Interviewer: The target is a nitrogen fixation protein from Alphaproteobacteria: MTTRIDCPSAQPGSRTSRVFGVMTGPVSRRRVGYLTSTVEATPDLLAKSGDAKPTQVFRIAAPCAKSACRHFNGTCSLAQRVVDFLPPVVSALPPCQIRSTCRWYLEQGAEACLRCPQVTTDKADATEEEIRIADAGDNQPGPGPSGA

The starting minibinder is: QSYSFFQKLIKWFRKLLKKAKKKKDIKSMDVEIVDKNGNTVNFIQYFTEDDYDYDYSDEDVKDIFKNLFNFVKGEIKEVIVKLGKEIYRYKAK

A model of the two together, with the target as the first chain:
């Protein structure tokens, strides 16, 4: 059986999706608060986000889609951009329950984890606008185009 | 859960955030929320570098709890916070 590799910034919709964190902190600068155990991302749980998108409330892990993901071309380009363009925001590894299977950790190591708490899934799915995360502008509006 | 309980919980939590700021060597705040049926939600709020200088408002804390309450199934009985070796408890009346 193949070892599962997870994306730590997934959209909901996979039967194997798990919530490993909750978006916390000031609205203008959300950070991941880490659950001490993952929770299945059931429709009932996800619906609790109400009018907000589930990814604005929950940090979700799901199997890496590999070639079906627009960020994947043999490696995860999103993980690389997180390390290349975002500053570290914590000084020690957060207590992440999915680290052992995480695509970003596998490829980028601890450097991704020091930056990961600031990543929002909706912005990470955008291309140019949200990939400008190295610019670190507060209240940055607008989607980026999708890209592979 | 009454509005009064919620307001008191927010103020209590803000005091703990201020305490954590002063100690700076505390890297995280471990939080357990217990409902009246004994169900628990446990998470760790990891402090970012700028959290030590940030003065959290009541609205900031309210928003944190709004997101956490999505995991809480029943009425809250108790919130337990660990800062380093110290444990703080807020109980519903």
């Amino acid at each position: 059986m193949t070892t599962r590799i997870d994306c730590p910034s997934a959209q909901p919709g996979s039967r194997t999706s798990r919530v490993f964190g909750v978006m916390t902190g000031p609205v203008s600068r959300r950070r991941v608060g880490y659950l001490t155990s993952t929770v299945e991302a059931t429709p009932d749980l996800l619906a609790k986000s109400g009018d907000a998108k589930p990814t604005q409330v929950f940090r979700i892990a799901a199997p890496c889609a590999k070639s079906a993901c627009r960020h994947f071309n043999g490696t995860c380009s999103l993980a690389q951009r997180v390390v290349d363009f975002l500053p570290p925001v914590v000084s020690a590894l957060p207590p992440c329950q999915i680290r052992s299977t995480c695509r970003w950790y596998l490829e980028q190591g601890a450097e991704a984890c020091l930056r990961c708490p600031q990543v929002t899934t909706d912005k990470a799915d955008a291309t140019e606008e949200e990939i400008r995360i190295a610019d670190a502008g507060d209240n940055q509006p607008g989607p980026g185009p999708s890209g592979a | 859960q009454s509005y009064s309980f919620f307001q008191k919980l927010i103020k209590w939590f803000r005091k703990l955030l201020k305490k954590a700021k002063k100690k700076k060597d505390i890297k995280s705040m471990d939080v357990e929320i217990v409902d009246k049926n004994g169900n628990t939600v446990n998470f760790i709020q990891y402090f970012t570098e700028d959290d030590y200088d940030y003065d959290y408002s009541d609205e900031d804390v309210k928003d944190i709890f709004k997101n956490l309450f999505n995991f809480v199934k029943g009425e809250i009985k108790e919130v337990i916070v660990k800062l380093g070796k110290e444990i703080y408890r807020y109980k519903a009346k």

Designer: Every structure and binding outcome here is predicted by computation rather than measured.

Interviewer: The first round is V72A. Binder V72 sits in a loop with no lasting target contact. Which way does binding move?

Designer: Neither way, by prediction, so the starting design remains our baseline. A72 only grazes target K48, and shortening the side chain probably gives up little.

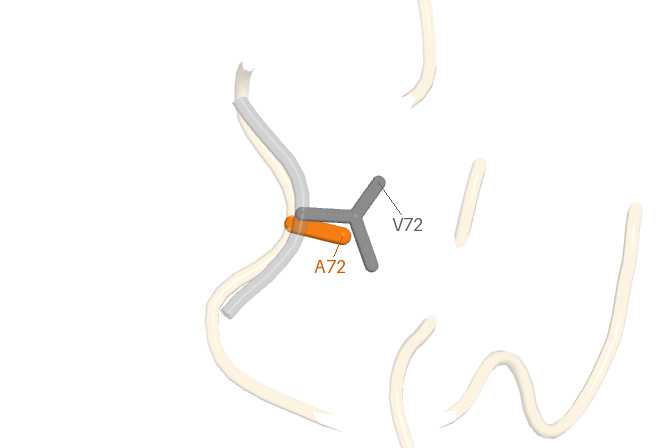
The V72A swap, with the old side chain gray and the new one orange; target residues, otherwise blue, are too distant to appear. In every panel, a dashed line is a polar contact in that particular model; the discussion ignores those that don't recur across predictions.

Interviewer: In the binder's second strand, F43 rests on target G33, and in its second helix, D60 meets target P26. Does F43L+D60M lose or gain affinity?

Designer: Neither is predicted, and the baseline stays. L43 touches target V22, G33 and Y34, M60 still meets P26, and binder Y54 picks up target R29. The pair seems tolerated, though their separate effects are unknown.

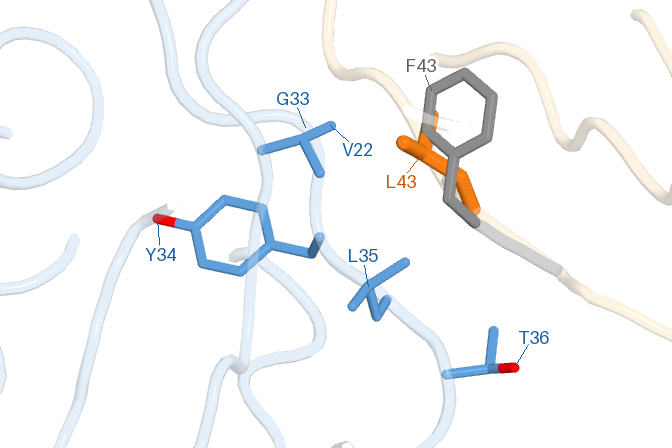
F43L beside target V22, G33, Y34, L35 and T36.

Interviewer: Binder strand residue N42 lies against target T36 and hydrogen-bonds to it through the backbone. If I introduce N42Q, does binding go down?

Designer: No, predicted binding holds steady, so we keep N42. Glutamine preserves the backbone pairing and makes another hydrogen bond to T36, while binder I64 loses target T24. Backbone pairing probably cares little about the extra methylene.

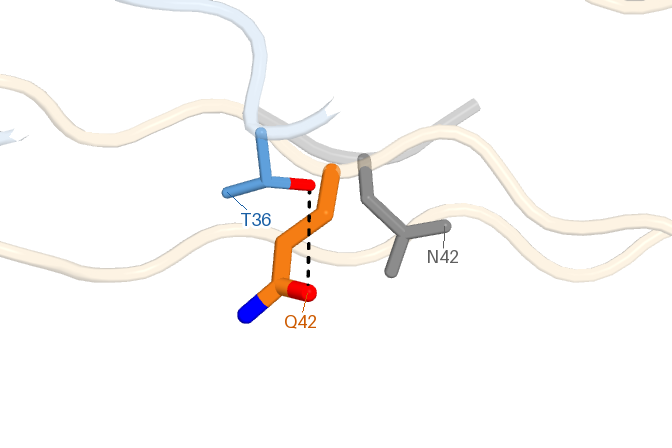
N42Q next to target T36.

Interviewer: Binder loop residue D51 forms a salt bridge with target R29. Does D51E raise, lower or preserve binding?

Designer: It preserves it in the model, leaving the baseline unchanged. Glutamate makes the same bridge, suggesting that either length of acidic side chain can reach the flexible arginine.

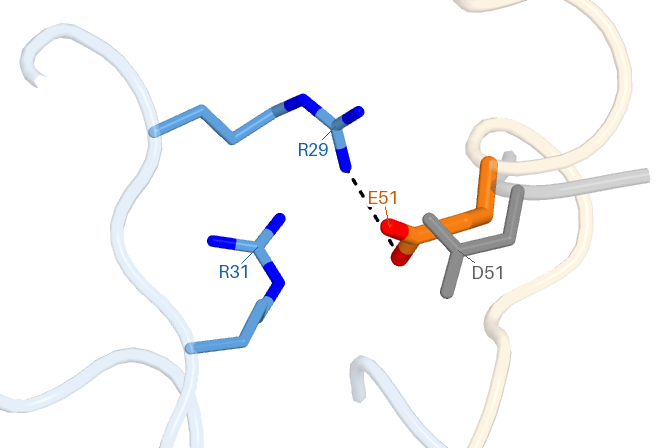
D51E with target R29 and R31.

Interviewer: F71, in the binder's second helix, nestles among target V19, V22, L35, L45 and F58. How would F71Y change the interaction?

Designer: It is predicted to weaken it greatly, so F71 stays. No reliable bound arrangement emerges, leaving no new contacts to inspect. The added hydroxyl may be costly to bury among those nonpolar side chains.

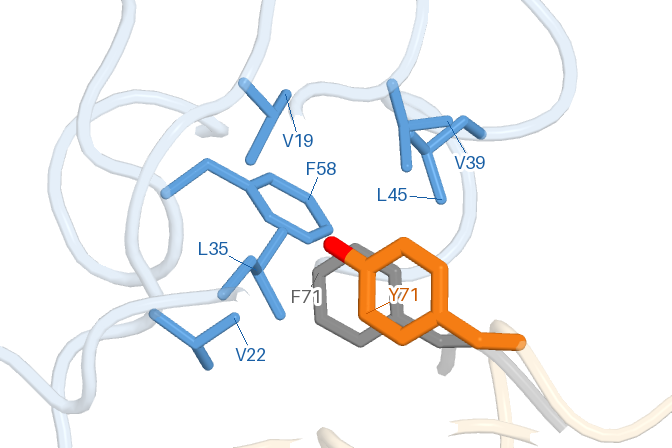
F71Y among target V19, V22, L35, V39, L45 and F58.

Interviewer: Any binding benefit from F71H, replacing the phenyl ring in that same patch?

Designer: None. It's a large predicted liability and is dropped. The binder can't be placed with confidence. Histidine is aromatic, but its polar nitrogens would probably lack hydrogen-bond partners there.

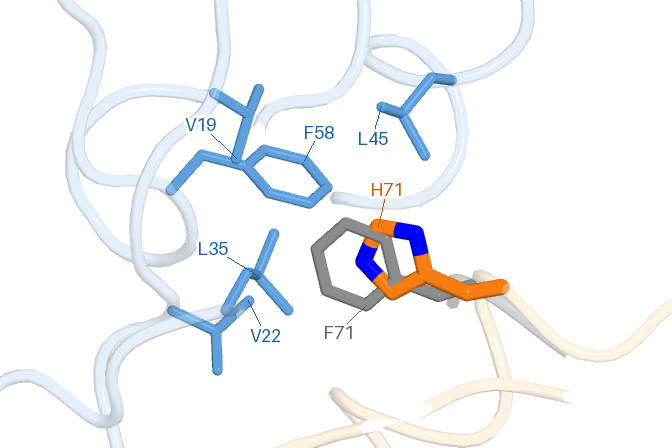
F71H among target V19, V22, L35, L45 and F58.

Interviewer: On that helix, binder D60 touches target P26, while binder N67 contacts target V57 and hydrogen-bonds to the backbone of target M23. Which direction does D60L+N67D take binding?

Designer: Sharply downward, by prediction, and neither swap is kept. The model finds no dependable complex. Asparagine's amide can donate a hydrogen bond to a backbone carbonyl, which charged aspartate cannot. That is a plausible cause, but D60L may contribute too.

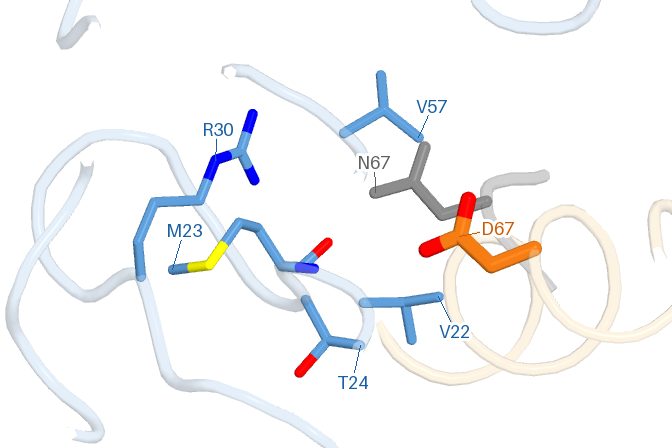
N67D near target V22, M23, T24, R30 and V57.

Interviewer: Binder helix residue L68 just brushes target V22, and F71 occupies the neighbouring hydrophobic patch. Does L68K+F71L lose or gain affinity?

Designer: It loses a great deal of predicted affinity, so the baseline stands. The bound arrangement is uncertain. Lysine may bring charge too near the patch, or leucine may fit poorly; this round can't separate them.

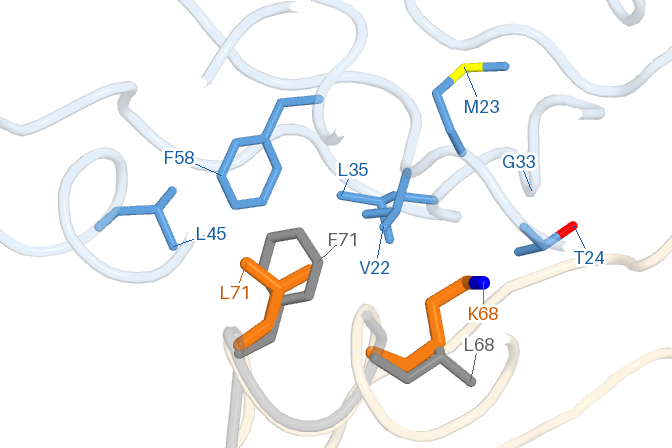
L68K+F71L with target V22, M23, T24, G33, L35, L45 and F58.

Interviewer: If I introduce F71E, replacing the ring that touches the target's valines, leucines and F58, does binding go down?

Designer: Yes, predicted binding drops steeply, and the swap is discarded. Again there is no trustworthy placement. Stripping water from a carboxylate to bury it in a nonpolar patch is likely very costly.

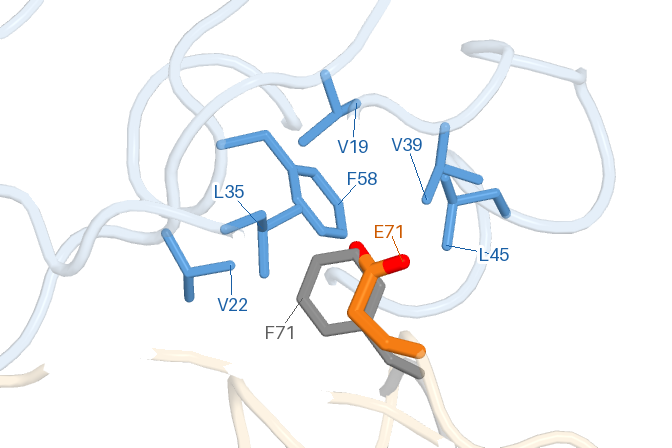
F71E among target V19, V22, L35, V39, L45 and F58.

Interviewer: Back in the binder's loop, V72 has no consistent target partner. Does V72F raise, lower or preserve binding?

Designer: It is predicted to preserve it, and V72 stays. The ring merely skims target K48, and binder I64 loses target T24. With both alanine and phenylalanine neutral, this position seems peripheral.

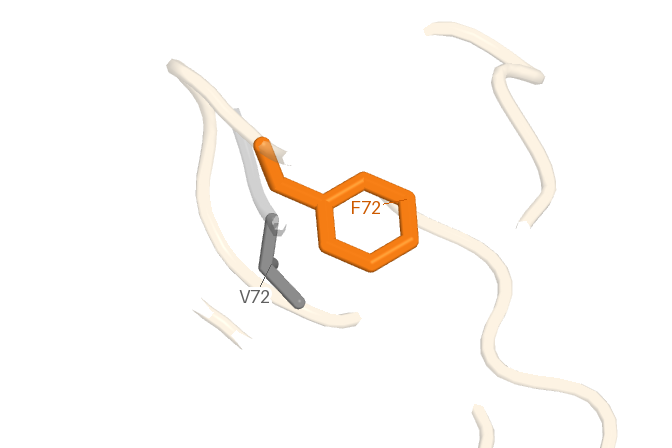
V72F, with no target residue near enough to be drawn.

Interviewer: How would F71V change the interaction, given the binder ring's contacts with target V19, V22, L35, L45 and F58?

Designer: It likely wouldn't change it, the model says, so F71 remains. Valine reaches only V22 and F58, and binder N70 loses its backbone hydrogen bond to target K48. However, binder Y56 gains target P26 and binder L68 settles against target V22. Valine keeps the site nonpolar, and those gains may offset its smaller size.

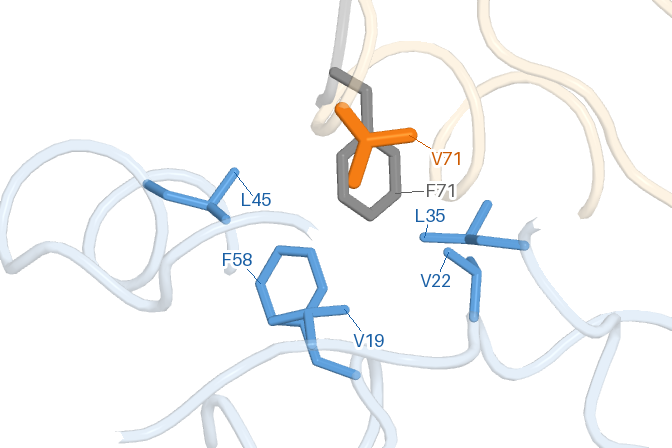
F71V among target V19, V22, L35, L45 and F58.

Interviewer: Y46, in the binder's second strand, lies against target V90, A92, P94 and P95. Any benefit from Y46Q?

Designer: Yes, a large predicted benefit, and Y46Q enters the baseline. Glutamine still touches V90, P94 and P95 and adds a hydrogen bond to the backbone of A92, although binder T48 loses its bond to target R29. The slimmer amide probably suits this target loop because it satisfies a backbone group while retaining much of the packing.

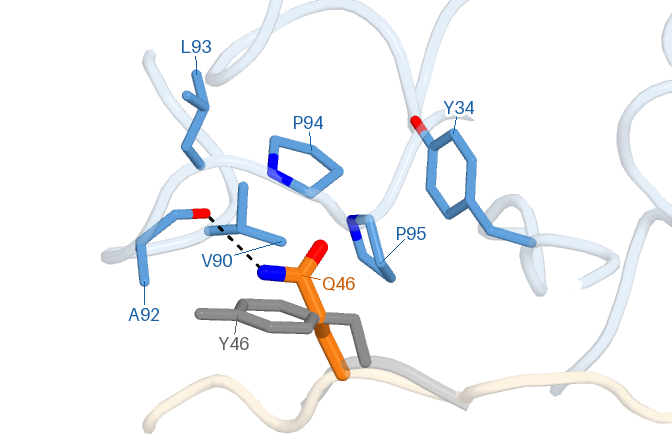
Y46Q beside target Y34, V90, A92, L93, P94 and P95.

Interviewer: Binder loop residue T48 now touches target V89 and V90. Which way does T48Y move binding?

Designer: Upward, by prediction, making the baseline Y46Q+T48Y. Tyrosine keeps both valines and also reaches target R31 and P117, while binder D51 gains a salt bridge to R31. The ring likely covers surface that threonine is too short to span, and aromatic faces pair well with arginine and proline.

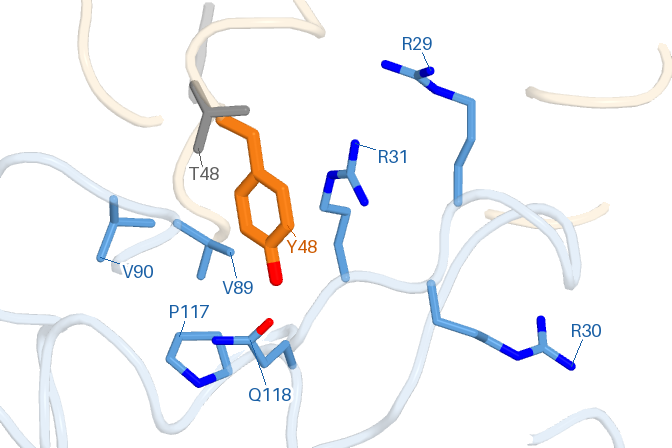
T48Y with target R29, R30, R31, V89, V90, P117 and Q118.

Interviewer: In this baseline, binder F71 contacts target V19, V22, L35, V39, L45 and F58. Does F71I lose or gain affinity?

Designer: It loses predicted affinity and isn't kept. Isoleucine touches only L35 and F58. Reduced coverage may matter, yet the smaller valine is neutral on the earlier baseline. Valine comes with extra contacts elsewhere and isoleucine doesn't, which could explain the difference, but size alone cannot.

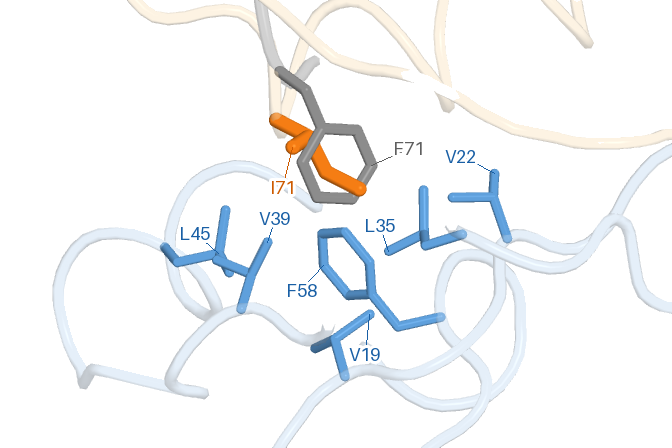
F71I among target V19, V22, L35, V39, L45 and F58.

Interviewer: Binder helix residue N70 leans on target K48. If I introduce N70S, does binding go down?

Designer: No, it holds steady in the model, and we retain N70. Serine touches target K48 and F58, and binder F43 gains target T24. The amide side chain appears dispensable.

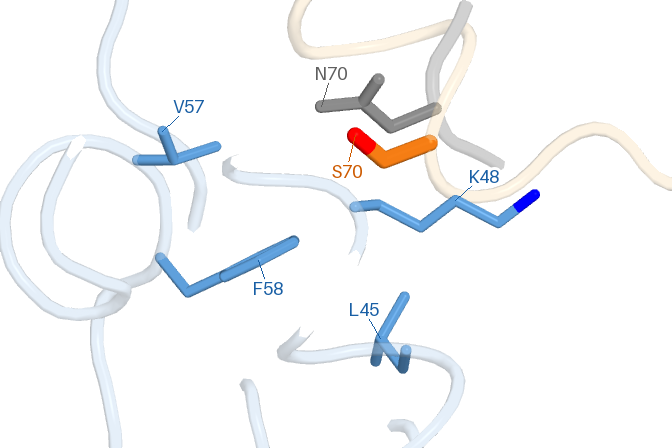
N70S near target L45, K48, V57 and F58.

Interviewer: Binder Y48 spans target R31, V89, V90 and P117. Does Y48F raise, lower or preserve binding?

Designer: It preserves predicted binding, so Y48 stays. Phenylalanine keeps those partners and adds target R29 and Q118. Binder F43 gains target T24, and binder E49 hydrogen-bonds to target V89 and S91, without a net advantage. The ring seems to matter more than its hydroxyl.

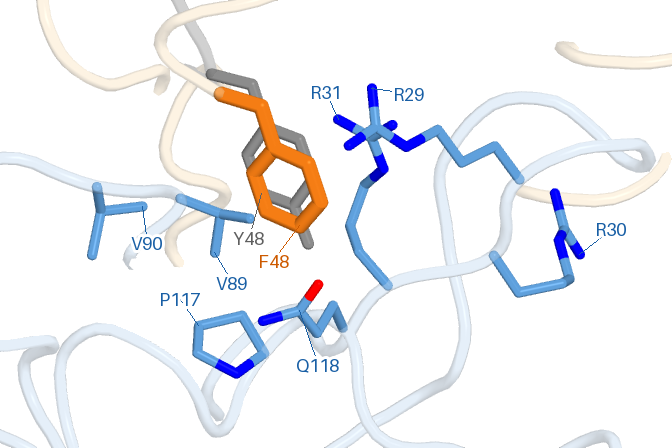
Y48F with target R29, R30, R31, V89, V90, P117 and Q118.

Interviewer: Binder loop residue Y54 rests against target R29, and binder D60 against target P26. How would Y54I+D60E change the interaction?

Designer: It is expected to weaken it, and both are set aside. I54 touches P26 and R29, and E60 still meets P26. Binder Y48 even gains a hydrogen bond to the backbone of target P117, and binder E49 bonds to target V89 and S91. The contacts don't explain this loss, and neither swap can be singled out.

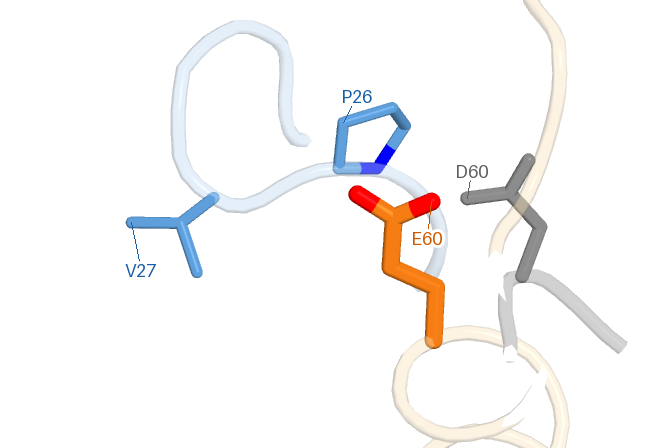
D60E beside target P26 and V27.

Interviewer: Binder helix residue D63 touches target G25 and P26, with a backbone-to-backbone hydrogen bond to G25. E86, in the binder's fourth strand, has no regular target contact. Any benefit from D63L+E86D?

Designer: Yes, a predicted benefit, and both join the baseline. L63 lies against target V27 and R30, while D86 stays out of steady contact. Binder F43 gains target T24, and binder Y48 and E49 hydrogen-bond to the backbones of target V32 and V89, respectively. Y48 lets go of V89, and binder D51 loses its bridge to target R31. Leucine plausibly suits the valine and the arginine's hydrocarbon stem, but only the pair can be credited.

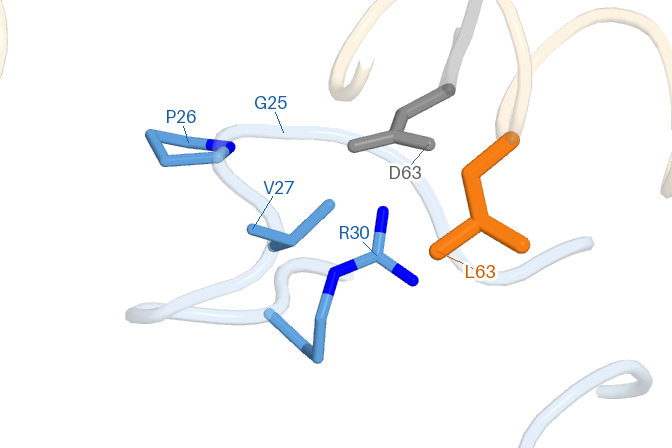
D63L near target G25, P26, V27 and R30.

Interviewer: Which design comes out best overall?

Designer: Y46Q+T48Y+D63L+E86D, which is predicted to bind far better than the start: QSYSFFQKLIKWFRKLLKKAKKKKDIKSMDVEIVDKNGNTVNFIQQFYEDDYDYDYSDEDVKLIFKNLFNFVKGEIKEVIVKLGKDIYRYKAK

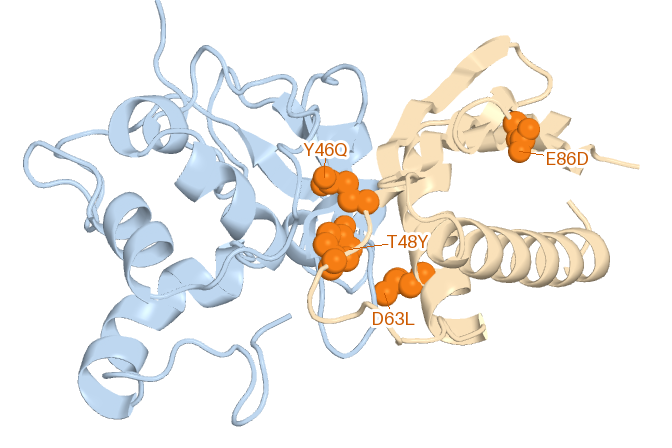
The whole final complex, with the target pale blue, the binder pale orange and the side chains of Y46Q+T48Y+D63L+E86D as orange spheres.

Interviewer: What does this target want from a binder?

Designer: The predictions favor a binder strand whose positions 42 and 44 pair with the backbone of target T36 and Y34. Further along, they favor glutamine at binder 46, against target V90 and P94, although its hydrogen bond to target A92 is not seen in the final model. Binder 48 does best with an aromatic ring near target R31 and V90. Acidic binder residues at 50 and 51 meet target R29, with D50 also bridging to R31, and either acid serves at 51.

On the binder helix, the favored design has leucine at 63, adopted together with D86, and asparagine at 67, bonded to the backbone of target M23. Phenylalanine at 71 covers the hydrophobic patch around target V22, L35 and F58. Valine is tolerated there on the starting design, but the predictions argue against tyrosine, histidine, glutamate and, less strongly, isoleucine. They also disfavor D60L+N67D, L68K+F71L and Y54I+D60E, and show little to gain from the swaps tried at binder 42, 70 and 72.